# Fitting a helical minibinder to an acidic, tyrosine-rich face of flavodoxin

This site on an Aerococcaceae flavodoxin posed a mixed chemical problem: carboxylates, which are costly to strip of water, lay beside loops bearing leucine, valine and tyrosine. A binder had to accommodate both on one surface.

Target sequence: MAEALIIFASLTGNTEEMADIVANRLEEKGITTDVLEVSQAEAEDFLDYDACLIGSYTYGVDGILPDEMLDFYDDLVQLDLSGKVFGVFGSGDTYYEYFCAAVDHFEKAFLSIGAKPGGATCKINLNAEEEDIQKLYALADGIASHIEA

Starting binder: SMEDEFEELKEEFEELKKYGGLDPKKLKKIERALERVVKKFEELPKLKKELKENKDDEEKAKRIRHEIFIVRLEIRHAFKIIKELMEELEEEIQ

Folding the sequences together gives this model.
């Protein structure tokens, strides 16, 4: 049975909603999915799953990770996730110069530790609209296809 | 006040640490979150000073007020994380 883990950080609720959307879609595809807020998770938890997903917000002018993601990121890049499939999504605000930079940071991290993308990363402005939900579905569907392959 | 709540959280954490045998990863996460709150409290007076210096520049003042709002939101979020982790550690004492 294929399993997925989504670890997320959410300040305003938008990224948490996205995590729920992705998890529900993965469940519809027959993939048991656990969803954890980052303070309740360890990066090493990914080692027990076939699919590893991160949802992260980006606020502020410098495009750095959320504070609660800093240590998690450092732990993540020490892992070996070869053979795993990854997905990254998150919310940002186009008001800031570095739109959804946390998504880019985590994509690079996953690639650096051997995981393969299941689909295109999802960068969403504020809350998810219908067009954004389709992007999240495409990510989930891509992950499901890679696990089945 | 947020400053008073922060002092209370620090005191509660020091009392909790007296119980030995607690999950060291959760302890470290709490300590790191407390450290980050200190840094955010150091940012607020700098932002408030910057706002006063730029209140005649409407666009810049709006940006600074938004940053103050985000920093305060980050502090409250950190308090939530700390409280949740401490509650989990208290359950482990049982």
């Amino acid at each position: 049975m294929a399993e997925a883990l989504i670890i997320f950080a959410s300040l305003t609720g938008n990224t948490e909603e996205m995590a729920d959307i992705v998890a529900n879609r993965l469940e519809e595809k027959g993939i048991t999915t656990d969803v954890l807020e980052v303070s309740q998770a360890e990066a090493e938890d990914f080692l027990d799953y076939d699919a590893c997903l991160i949802g992260s917000y980006t606020y502020g002018v410098d495009g750095i990770l959320p504070d609660e993601m800093l240590d998690f990121y450092d732990d993540l890049v020490q892992l070996d996730l070869s053979g795993k499939v990854f997905g990254v999504f998150g919310s940002g605000d186009t008001y800031y110069e570095y739109f959804c930079a946390a998504v880019d940071h985590f994509e690079k991290a996953f690639l650096s530790i051997g995981a393969k993308p299941g689909g295109a990363t999802c960068k969403i402005n504020l809350n998810a609209e219908e067009e954004d939900i389709q992007k999240l579905y495409a990510l989930a569907d891509g992950i499901a296809s890679h696990i089945e392959a | 006040s947020m400053e008073d709540e922060f002092e209370e959280l620090k005191e509660e954490f020091e009392e909790l640490k007296k119980y030995g045998g607690l999950d060291p990863k959760k302890l470290k996460k709490i300590e790191r979150a407390l450290e980050r709150v200190v840094k955010k409290f150091e940012e607020l007076p700098k932002l408030k000073k910057e706002l006063k210096e730029n209140k005649d520049d409407e666009e810049k003042a709006k940006r600074i007020r938004h940053e103050i709002f985000i920093v305060r939101l980050e502090i409250r979020h950190a308090f939530k994380i700390i409280k949740e982790l401490m509650e989990e550690l208290e359950e482990e004492i049982q």

Every structure and binding effect described here was predicted by computation, not measured. The binder met the target with helices 2 and 3. Each round changed the incumbent, meaning the best design so far, and all changes refer to binder positions.

## Helix 3 beside the target's L11 and Y59

Round 1 made H77N, and the modelled interface improved. Like the histidine, this helix 3 asparagine packed on target L11 and hydrogen-bonded to target E68. A smaller neutral donor may have fitted more comfortably, though the unchanged contacts did not explain the gain. N77 was carried forward.

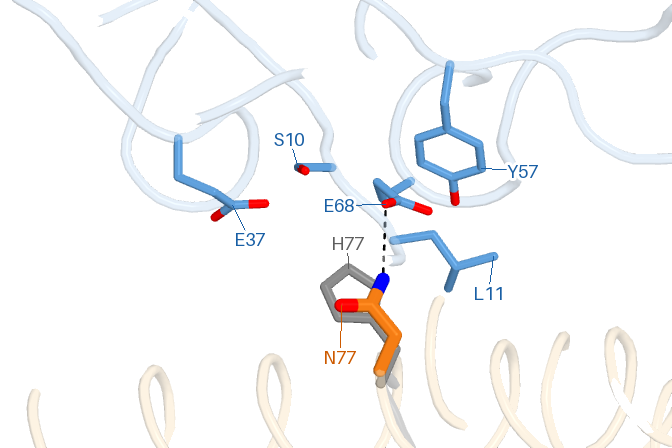
H77N near target L11, Y57 and E68, with the old side chain gray, the new one orange and target residues blue. These views use one predicted model apiece and draw its polar contacts as dashes; the description keeps to bonds found in a majority of the models.

With I70E in round 2, the modelled interface deteriorated sharply. I70, on helix 3, had rested against target Y59, and the variant had no reliable pose. Trading a hydrocarbon for a carboxylate beside an aromatic ring probably sacrificed packing and added a desolvation cost. I70 stayed.

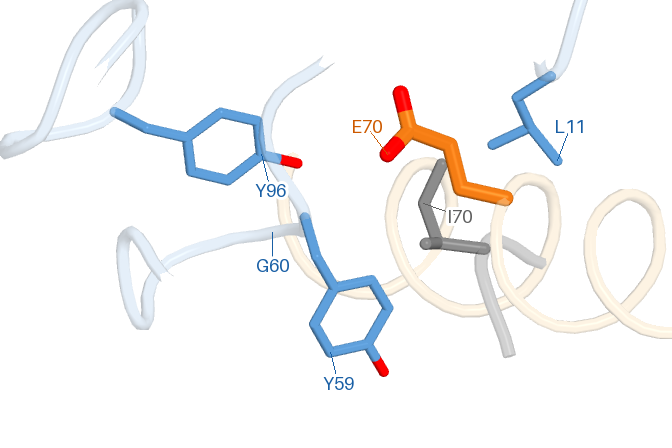
I70E with target L11, Y59 and Y96.

Round 3 combined K40R/D56G/R63H/N77E, and the modelled interface deteriorated badly. In the incumbent, K40 formed a salt bridge with target D67, R63 lay against target Y95, and loop residue D56 had no lasting contact. The variant could not be placed with confidence. Replacing the N77 donor with an acid beside target E68 was a plausible culprit, but no change was tested alone. All were discarded.

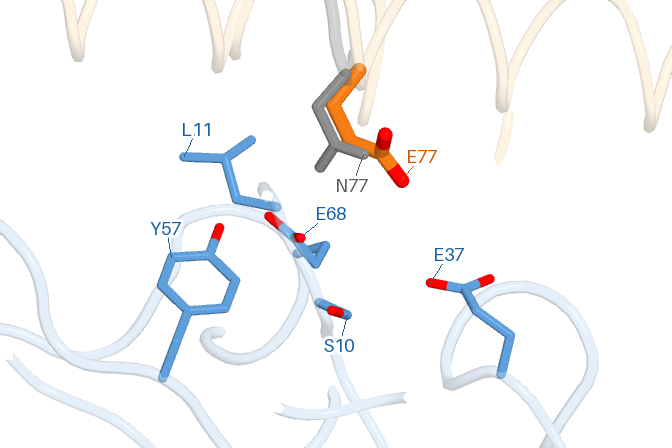
N77E with target L11, E37 and E68.

## The acidic rim and target Q40

R32S/L85M followed in round 4, bringing a large deterioration in the modelled interface. R32, on helix 2, had paired with target D71, whereas L85, on helix 3, only grazed target S39 and Q40. No dependable pose emerged. Serine is too short and uncharged to replace that salt bridge, making it the likelier cause, and the incumbent stood.

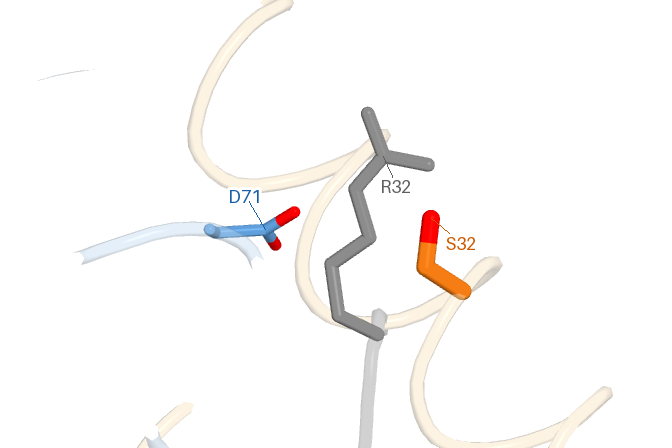
R32S with target D71.

Round 5 tried K40R/K80R, and the modelled interface improved. R40 preserved the salt bridge from helix 2 to target D67. On helix 3, R80 formed one with target E37, where lysine had found no steady partner. Arginine's broad guanidinium suits carboxylates, and the new pairing may explain the gain, although the changes were not separated. Both were kept, and their success suggested that K40R alone had not sunk round 3.

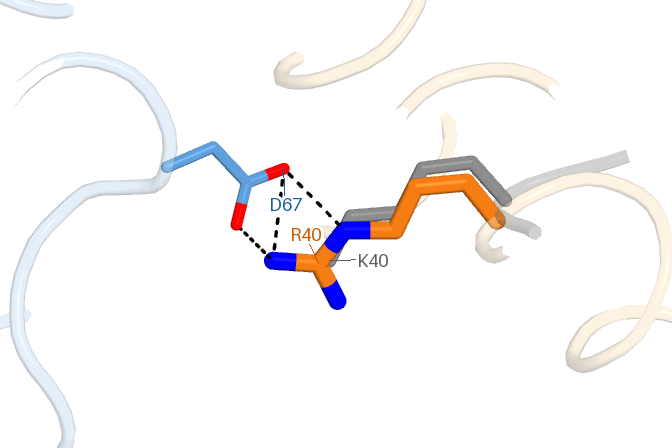
K40R with target D67.

After R36N/L73Y in round 6, the modelled interface was essentially unchanged. N36, on helix 2, packed on target D67 as the arginine had. Y73, on helix 3, retained the leucine's contact with target L11 and extended to T12. The extra reach brought no net benefit in this pairing, so neither change was adopted.

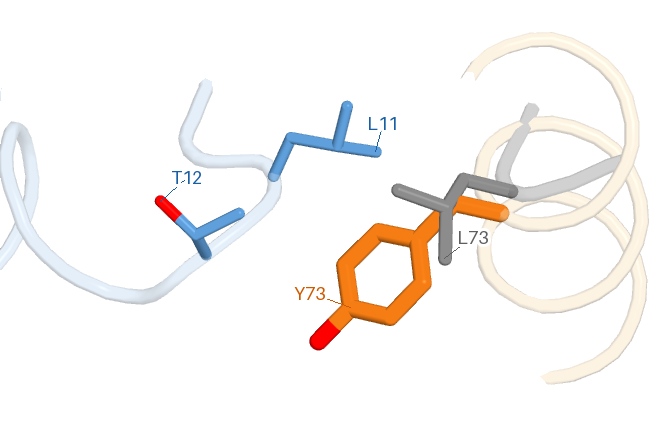
L73Y with target L11 and T12.

Round 7 introduced R32Y/H66Q/E74Y/L85I, and the modelled interface deteriorated severely. Besides the R32 salt bridge and the glancing L85 contact, this disturbed the middle of helix 3. There H66 had packed on and hydrogen-bonded to target Y96, while E74 had touched target L11 and hydrogen-bonded to Y57, despite lying near the target's acidic D67 and E68. With no trustworthy pose, lost charge pairing and crowding by tyrosine remained only possible explanations. The set was dropped.

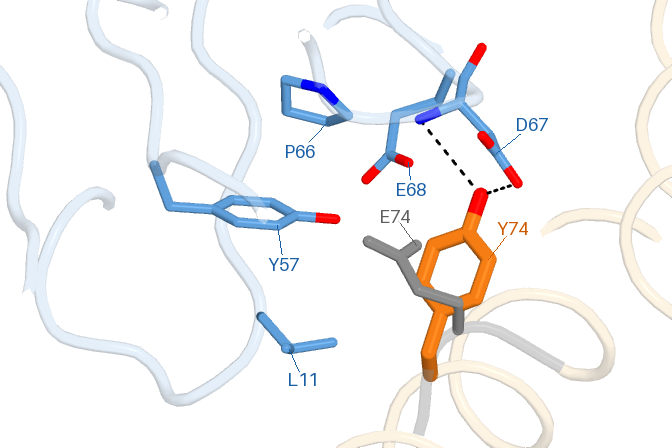
E74Y with target L11, Y57, D67 and E68.

In round 8, R36M/E67D improved the modelled interface. M36 still packed on target D67, and the binder's own D67, on helix 3, still touched target V61. Methionine offers a flexible nonpolar chain, and aspartate holds its charge closer to the backbone, but the contacts did not reveal which mattered. Both entered the incumbent.

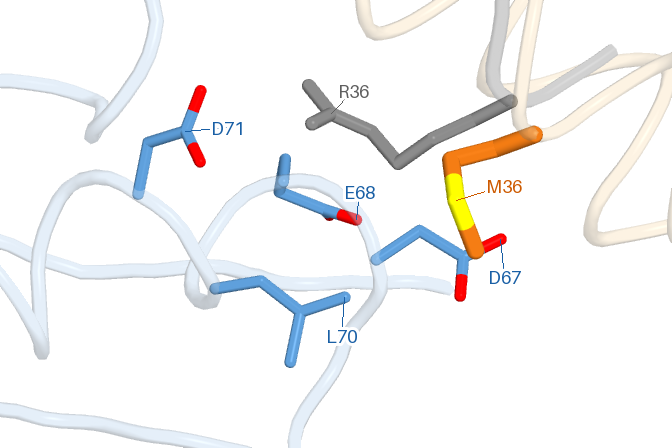
R36M with target D67, L70 and D71.

Round 9 made E88Q, and the modelled interface improved. Late in helix 3, either side chain hydrogen-bonded to target Q40. The amide probably helped by keeping that bond while removing a negative charge near an acidic protein. Q88 was retained.

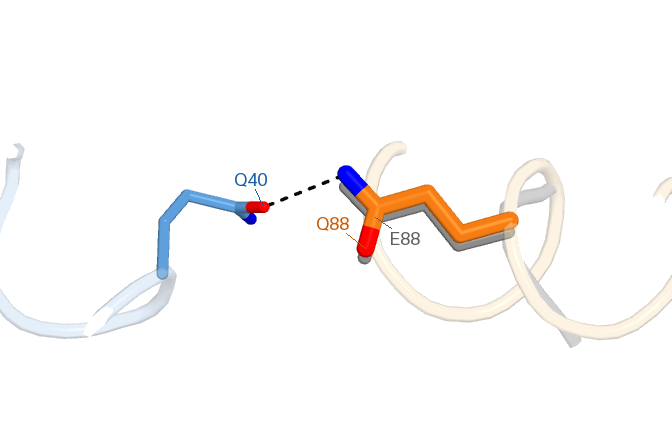
E88Q with target Q40.

## The tyrosine loops

E11K/I70E, in round 10, made the modelled interface deteriorate. Position 11, on helix 1, had no steady target contact with either side chain. E70 exchanged the isoleucine's packing on target Y59 for a hydrogen bond to the backbone of target G60. Elsewhere, binder R40 and E43 gained contacts with target Y59, and E74 hydrogen-bonded to target Y57. As in round 2, the result suggested that position 70 favored nonpolar packing, and the incumbent was left alone.

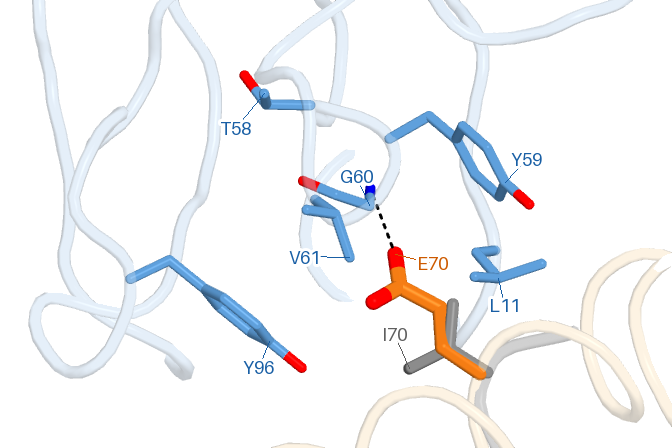
I70E with target Y59, G60 and V61.

Round 11 paired E43Q/H66Y, and the modelled interface held about level. On helix 2, Q43 removed a like-charge approach to target D62 but found no stable partner. Y66 still packed on target Y96, but lost the histidine's hydrogen bond to it and its contact with Y95, bonding instead to target D93. Gains and losses may have cancelled, and the pair was set aside.

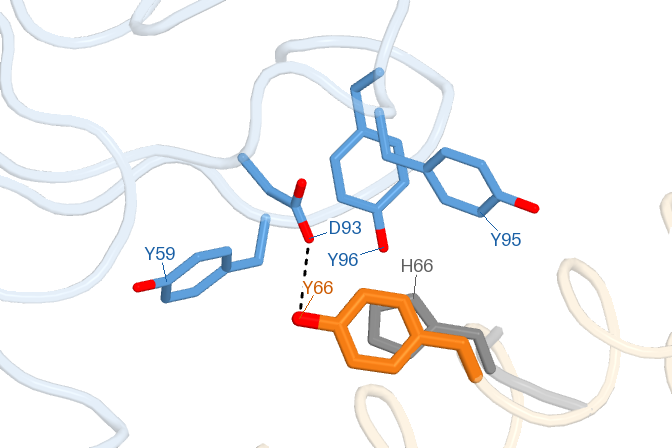
H66Y with target D93, Y95 and Y96.

Under R32E/R63T/D67L/E74Q in round 12, the modelled interface deteriorated steeply. R32E reversed the charge facing target D71. R63 had packed on target Y95 and shared a backbone hydrogen bond with it, binder D67 had touched target V61, and E74 had sat near target D67. The variant lacked a credible pose and was rejected. Every replacement of R32 had now accompanied a large loss, though always alongside other changes.

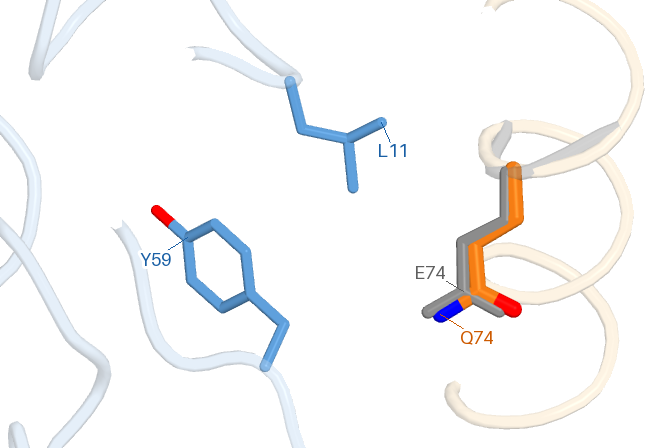
E74Q with target L11 and Y59, the variant laid onto the earlier design's pose.

Round 13 tested K62R, which left the modelled interface much as it was. The helix 3 lysine had only brushed target Y95, while arginine packed against it. Guanidinium can lie well on an aromatic ring, but this contact was perhaps too peripheral to matter. K62 remained.

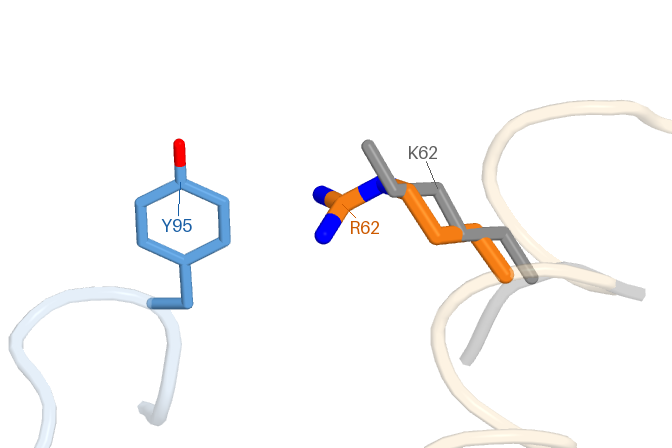
K62R with target Y95.

## Between the target's Y59 and its neighboring acids

With E74V/A78Q in round 14, the modelled interface showed little change. On helix 3, V74 removed the acid near target D67 and packed on target L11 and Y59. Q78 hydrogen-bonded to target E68, where alanine had made no steady contact. Binder R40 and E43 also engaged target Y59. These attractive-looking contacts did not explain the flat result, and the incumbent stayed.

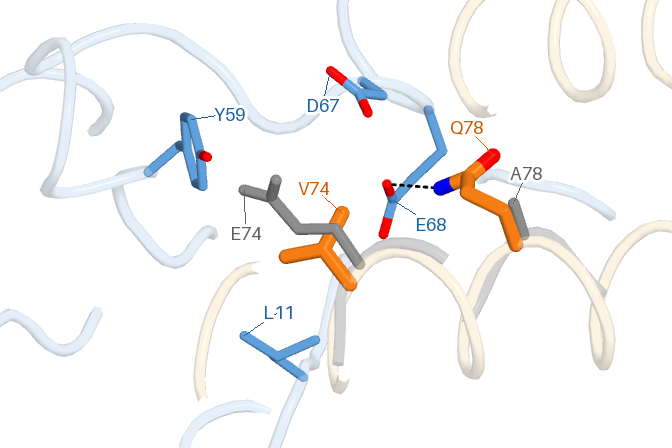
E74V/A78Q with target L11, Y59, D67 and E68.

Round 15 combined E42A/E43Q/E74V/A78Q, and the modelled interface improved. V74, Q78 and R40 repeated their round 14 contacts. Q43 now hydrogen-bonded to target Y59 and D62, replacing a repulsion with the latter, while its helix 2 neighbor at position 42 had no steady contact before or after. Neither E43Q nor E74V/A78Q had brought a net gain in earlier variants, so the changes may have cooperated, or removing more negative charge may have tipped the balance. All were kept.

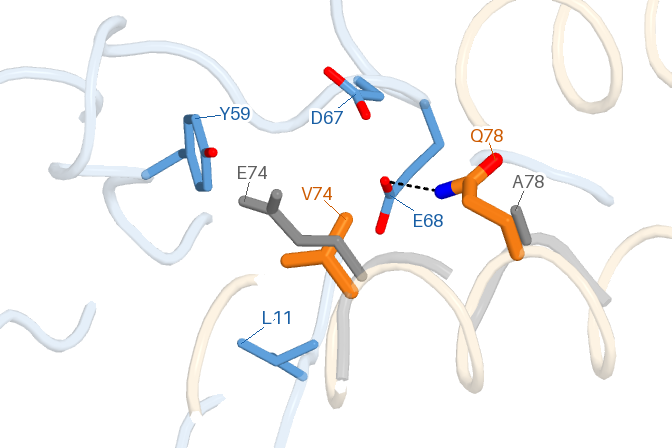
E74V/A78Q with target L11, Y59, D67 and E68.

## The whole interface

The round 15 design was the best overall, carrying R36M/K40R/E42A/E43Q/E67D/E74V/H77N/A78Q/K80R/E88Q. Its modelled interface was confidently placed and greatly improved over the start.

Final binder: SMEDEFEELKEEFEELKKYGGLDPKKLKKIERALEMVVKRFAQLPKLKKELKENKDDEEKAKRIRHDIFIVRLVIRNQFRIIKELMEQLEEEIQ

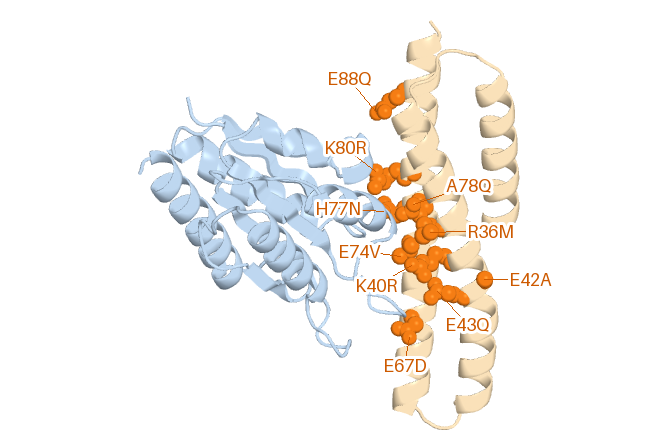
The final complex, with the target pale blue, the binder pale orange and side chains that differ from the start as orange spheres.

The predictions favored a nonpolar center, with binder I70, V71, L73 and V74 covering target L11, Y59 and V61. Beside it, binder R63 and H66 lay against the target's Y95/Y96 loop, and M36 packed on target D67.

Around that center, they favored basic side chains facing acids: binder K29 with target E42, R32 with target D71, R40 with target D62 and D67, and R80 with target E37. Neutral amides suited the hydrogen-bonding positions, with binder Q43 at target Y59 and D62, N77 and Q78 at target E68, and Q88 at target Q40.

The predictions argued against a carboxylate at binder position 70 and, less directly, against an acid at 77 or the loss of R32. They did not exclude acids everywhere, since binder D67 remained and hydrogen-bonded to target Y96. Nor did they reliably reward added contacts, which several times left the modelled interface no better.